# Shaping a nanobody against a malyl-CoA lyase

The target is L-malyl-CoA/beta-methylmalyl-CoA lyase (citE1) from Haloarcula marismortui. Its site spans helices, strands and loops, mixing nonpolar side chains with polar and charged ones.

Target sequence: MTRLCRTFQTAPAAIPNDNSAKFLVSGLTSKGFQAPDWLVPDIEDGTAPSMKDEAVDNIIEHIPDHADDFAGDILPRVEWAYDDANARERGIEQVTRLAEAVGEELDGFVFPKVGRLDDVRDAAGVIADAERDAGLPEGTLEMAIILETAPGRSDLREICQYATDSRLSGLVFGPVDYTAELGGRTLDGERPRWDGLLEALSNETSAADIVAIGGPFDQLFHERAGVTYYNAEGYADQVAYEATIGIDGSWSLHPKQTEQANRIHMPTVEEMERDLHKIESFNEAKREGTGAVVVDGQMVDEATYKNFANTVKTVRAIDETHPAQTEAYYDDDLLARARDVELIFG

Starting nanobody: QVQLVESGGGMVQPGGSLRLSCAASGFTFSSYEMSWVRRAPGKGPEWVSTISSSGGSTSYADSVKGRFTISRDNAKNTLYLQMNSLKPEDTALYYCARGFEWYYSGKLRYGMDVWGQGTQVTVSS

None of these binders has been made or assayed, so every structure and binding effect is a prediction. Numbering is sequential along each chain, with no antibody scheme. Each round edits the template, the best binder so far, which initially touches the target mainly through its third binding loop, CDR3.

## The middle of CDR3

Round 1. What do Trp102→Thr, Tyr104→Arg and Lys107→Thr do together?

Result: Predicted affinity rises slightly, and all three enter the template. Thr102 keeps tryptophan's contacts with target Leu220 and His254 but gives up Phe221, which binder Arg109 now touches. Arg104 forms a salt bridge with target Asp218, where tyrosine only packed, and binder Met112 gains a backbone hydrogen bond with target Tyr230. Position 107 has no steady contact either way. No single edit can be credited.

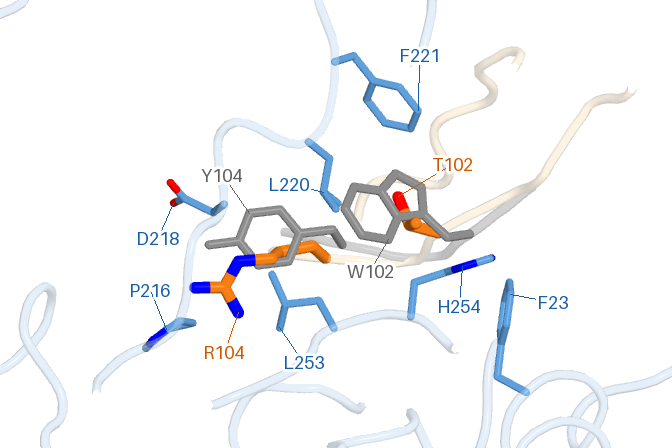
Trp102→Thr and Tyr104→Arg, with old side chains gray, new ones orange, and target residues including Asp218, Leu220 and His254 blue. Here and below, any dashes link polar atoms that lie close in one sampled model; some don't hold up in repeat predictions, and the text doesn't count them.

Round 2. How do Glu101→Lys, Arg104→Tyr and Ser105→His fare?

Result: Predicted affinity is about level, so the template stays. The salt bridges to target Lys22 and Asp218 disappear, while His105 only grazes target Asp45. New backbone-mediated hydrogen bonds, from binder Lys101 to target His254 and binder Thr102 to target Leu253, may compensate.

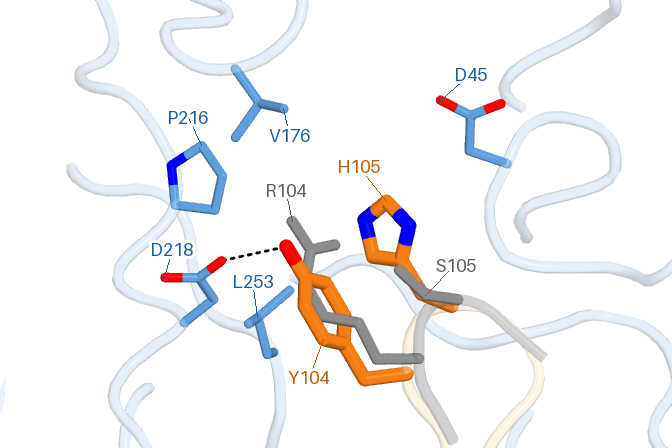
Arg104→Tyr and Ser105→His beside target Asp45, Asp218 and Leu253.

Round 3. What if Glu101→Lys accompanies Arg104→Trp?

Result: The predicted effect is neutral, and neither edit is kept. Lys101 puts a positive charge near target Lys22, though its backbone bonds to His254. Trp104 trades a salt bridge for packing across target Pro216, Asp218 and Leu253, which may offset the poorer charge pairing.

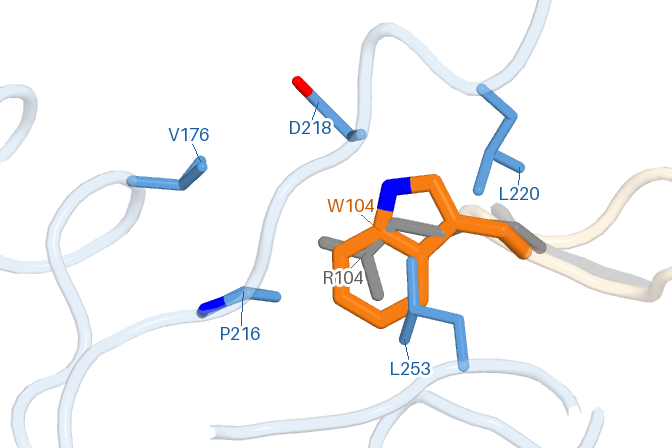
Arg104→Trp beside target Pro216, Asp218 and Leu253.

Round 4. What follows from Thr102→Val, Arg104→Tyr and Ser105→Arg?

Result: This design outperforms the template in silico and replaces it. Val102 meets target Leu220 and His254 as threonine did, but with a wholly nonpolar side chain. Tyr104 rests against target Asp218 and Leu253, giving up arginine's salt bridge, while Arg105 makes one with target Asp45 where serine had no steady partner. The combination plausibly joins good packing with charge pairing.

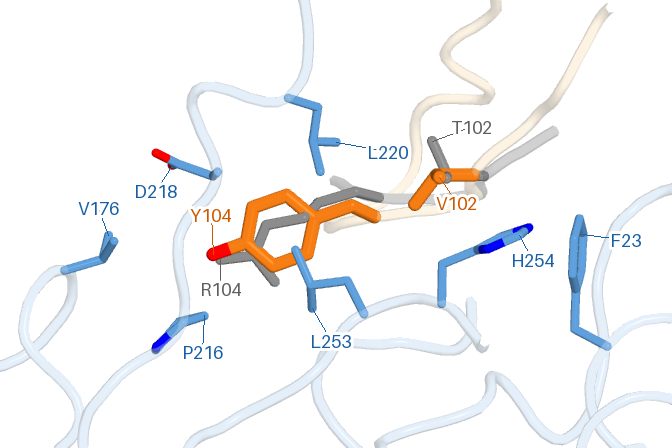
Thr102→Val and Arg104→Tyr among target Asp218, Leu220, Leu253 and His254.

Round 5. Does Leu108→Ile make a difference?

Result: Expected affinity hardly moves, and leucine stays. Isoleucine, branching nearer the backbone, loses the contact with target Phe23, while binder Tyr103 picks up target Gly46. The lost contact seems minor or compensated.

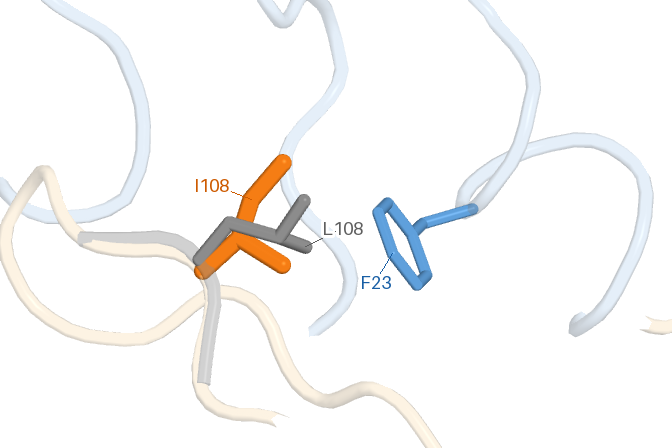
Leu108→Ile with target Phe23.

## CDR2, CDR3 and the neighboring framework

Round 6. What does Ser53→Tyr do in CDR2?

Result: It matches the template in silico and is set aside. Serine had no steady contact, whereas tyrosine lies against target Lys22 and hydrogen-bonds to it. Binder Arg109 also gains a salt bridge with target Glu223. The contacts do not explain why these additions bring no benefit.

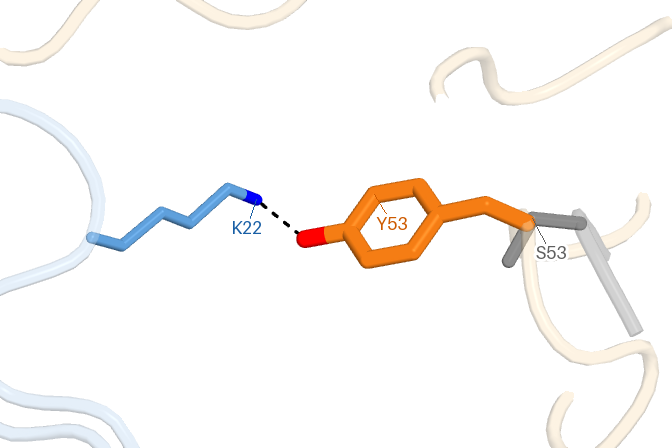
Ser53→Tyr with target Lys22.

Round 7. How does CDR3 respond to Tyr104→Ile?

Result: Predicted affinity holds steady, and tyrosine remains. Isoleucine touches target Leu220 instead of Asp218 and Leu253, and binder Arg105 switches its salt bridge from target Asp45 to Asp218. The loop appears to have comparable alternative arrangements.

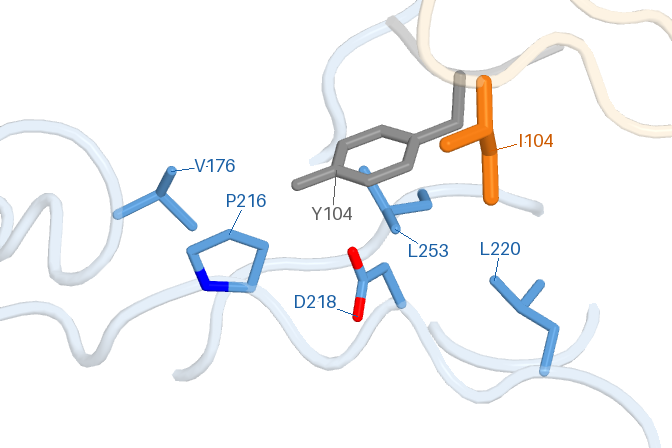
Tyr104→Ile near target Asp218, Leu220 and Leu253.

Round 8. What comes of Glu101→Thr, Leu108→Tyr and Gly111→Ala in CDR3?

Result: The predicted effect is negative, so the template is unchanged. Thr101 loses glutamate's salt bridge with target Lys22 and its backbone hydrogen bond to His254. Tyr108 reaches target Ile15 as well as Phe23. Ala111 sits against target Phe221 and Thr228, which glycine only brushed. Its methyl group might crowd that spot, but this round cannot separate the edits.

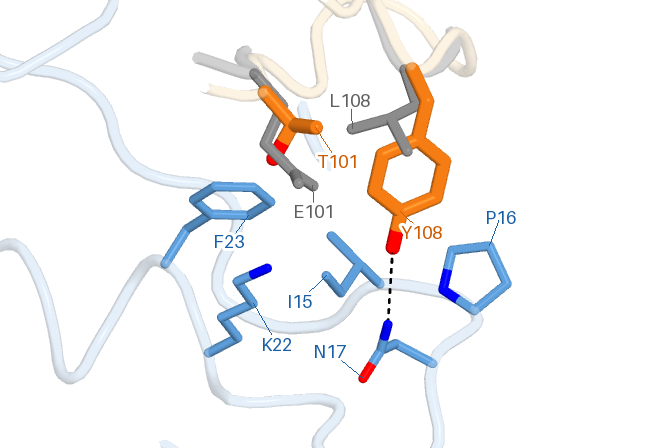
Leu108→Tyr and Glu101→Thr near target Ile15, Lys22 and Phe23.

Round 9. What if Glu101→Thr comes with the framework edits Lys43→Glu and Pro45→Arg?

Result: The set is expected to enhance affinity and is carried forward. Thr101 again gives up glutamate's polar bonds. Arg45 only skims target Ala225, Val227 and Tyr229, where proline rested on Val227, and position 43 has no steady partner before or after. Binder Arg109 gains a hydrogen bond to the backbone of target Asp218. These contacts do not readily explain the gain, but Glu101 appears dispensable.

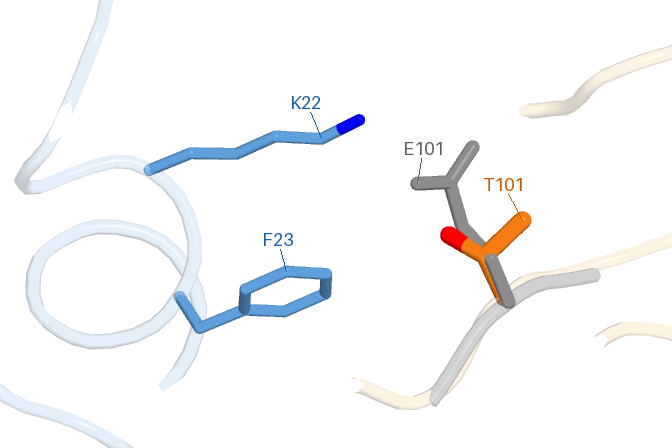
Glu101→Thr with target Lys22 and Phe23.

## CDR1 and the return of CDR3

Round 10. How do Ser31→Arg and Tyr32→Trp in CDR1 fare with Asn84→Asp in the framework?

Result: Predicted affinity rises, and the template takes all three. Where serine had no steady contact, the long Arg31 hydrogen-bonds to target Ser26, Thr29 and Ser30, including the Ser26 backbone. Trp32 leans on target His254, whereas tyrosine only grazed Gln34. Position 84 engages nothing steadily, so the CDR1 pair is the likelier cause.

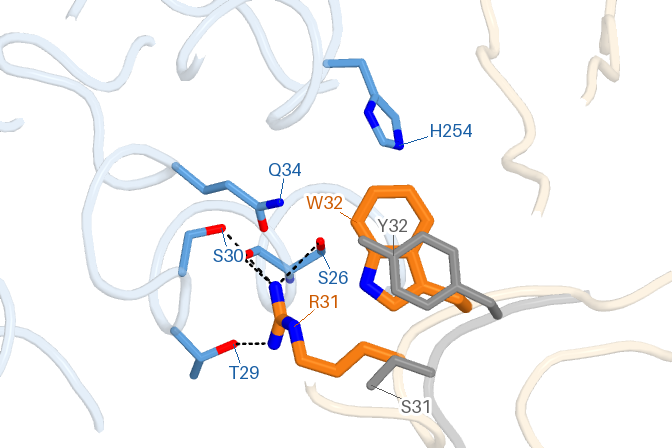
Ser31→Arg and Tyr32→Trp near target Ser26, Thr29, Ser30 and His254.

Round 11. What does Gly111→Lys do in CDR3?

Result: Predicted affinity falls sharply, and glycine stays. The edited binder cannot be placed reliably on the target, so its contacts are unknown. Glycine lay just touching target Phe221 and Thr228, suggesting too little room for a long, charged side chain.

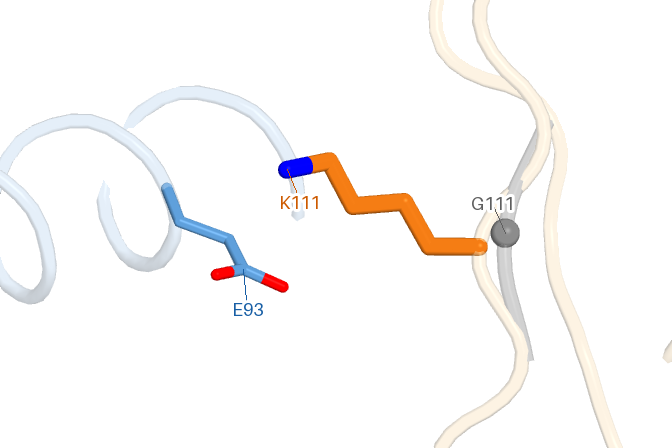
Gly111→Lys with target Glu93, the old binder laid onto the new pose.

Round 12. What does Leu108→Tyr do alone?

Result: Its predicted effect is positive, and it joins the template. Leucine touched target Phe23, whereas tyrosine covers Ile15 and Pro16 and hydrogen-bonds to the Pro16 backbone. A ring bearing a hydroxyl seems suited to nonpolar surface beside an accessible backbone group. Together with round 9, this points to Ala111 as the likely liability in round 8.

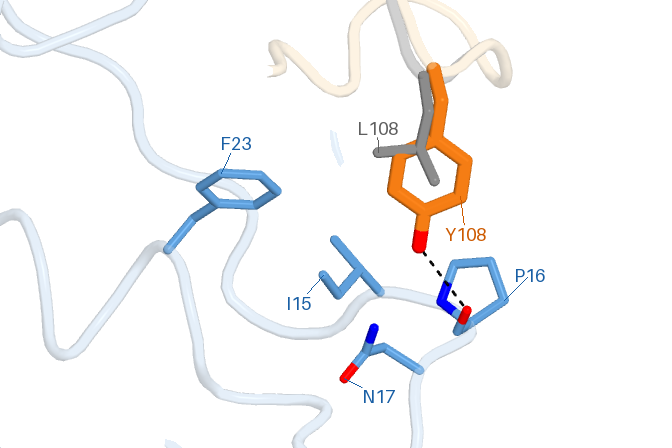
Leu108→Tyr beside target Ile15, Pro16, Asn17 and Phe23.

Round 13. What follows from Arg31→His in CDR1 with Phe100→Gly and Gly111→Ile in CDR3?

Result: The design underperforms in silico by a wide margin and is dropped. No dependable pose emerges, so explanations rest on the old contacts. Histidine may be too short for arginine's hydrogen bonds. Glycine removes a ring that lay against target Phe221, Tyr230, His254 and Lys256, and isoleucine may crowd position 111. Any of these could contribute.

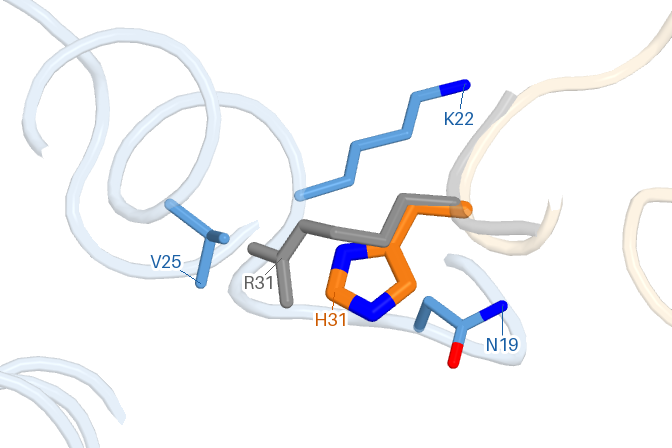
Arg31→His with target Asn19, Lys22 and Val25, the old binder laid onto the new pose.

## The framework and the interface rim

Round 14. Do the framework edits Arg39→Gln and Ala75→Val make a difference?

Result: No appreciable change in affinity is predicted, and neither is kept. Neither position steadily touches the target before or after. Elsewhere, binder Arg109 gains a salt bridge with target Glu223, and binder Trp32 loses contact with target Lys256.

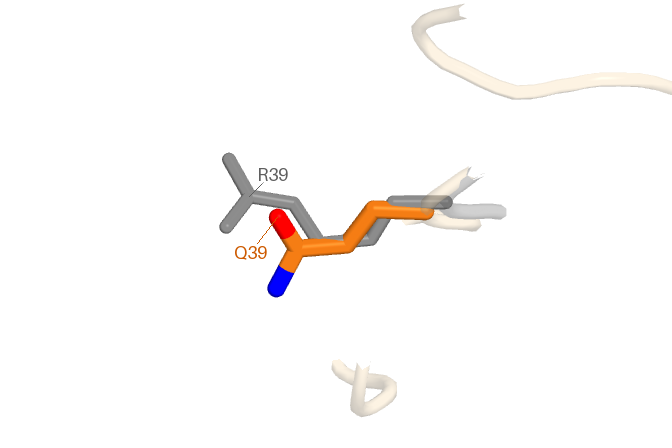
Arg39→Gln, with no target residue close enough to draw.

Round 15. What comes of Ser53→Glu in CDR2 with Arg105→Lys in CDR3?

Result: The predicted effect is slightly positive, and both are adopted. Glu53 forms a salt bridge with target Lys22, which serine scarcely reached. Lys105 lies against target Val176, as arginine does in the preceding template. The new charge pair is the likelier contributor, though neither edit is isolated.

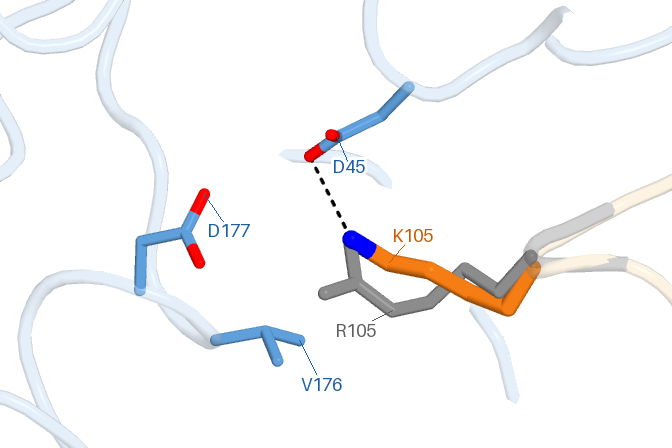
Arg105→Lys near target Asp45, Val176 and Asp177.

## The whole interface

The round 15 design is the overall best and far outperforms the starting nanobody in silico, with a confidently modelled interface. It carries Ser31→Arg, Tyr32→Trp, Lys43→Glu, Pro45→Arg, Ser53→Glu, Asn84→Asp, Glu101→Thr, Trp102→Val, Ser105→Lys, Lys107→Thr and Leu108→Tyr.

Final nanobody: QVQLVESGGGMVQPGGSLRLSCAASGFTFSRWEMSWVRRAPGEGREWVSTISESGGSTSYADSVKGRFTISRDNAKNTLYLQMDSLKPEDTALYYCARGFTVYYKGTYRYGMDVWGQGTQVTVSS

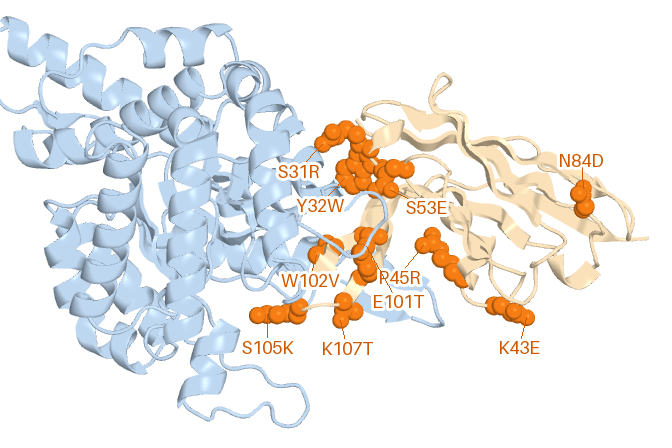
The final complex, with the target pale blue, the binder pale orange and side chains that differ from the start as orange spheres.

The predictions favor an aromatic-rich CDR3. Binder Phe100 covers target Phe221, Tyr230, His254 and Lys256, while binder Tyr103 and Tyr108 share the patch around target Ile15 and Pro16. Binder Met112 pairs its backbone with target Thr228 and Tyr230, and framework Trp115 meets target Val227 and Tyr229. Of these, only Tyr108 has its benefit isolated. A compact valine suffices at binder position 102, position 104 tolerates several large side chains, and the preferred designs have a long, positive one at 105.

Outside CDR3, the predictions favor a long hydrogen-bond donor at 31 facing the target's Ser26 helix, a large aromatic at 32 against target His254 and, more tentatively, an acid at 53 opposite target Lys22. Extra contacts alone do not ensure a predicted gain. The main thing to avoid is replacing binder Gly111: every design that does so underperforms in silico, most severely those with a bulky side chain there.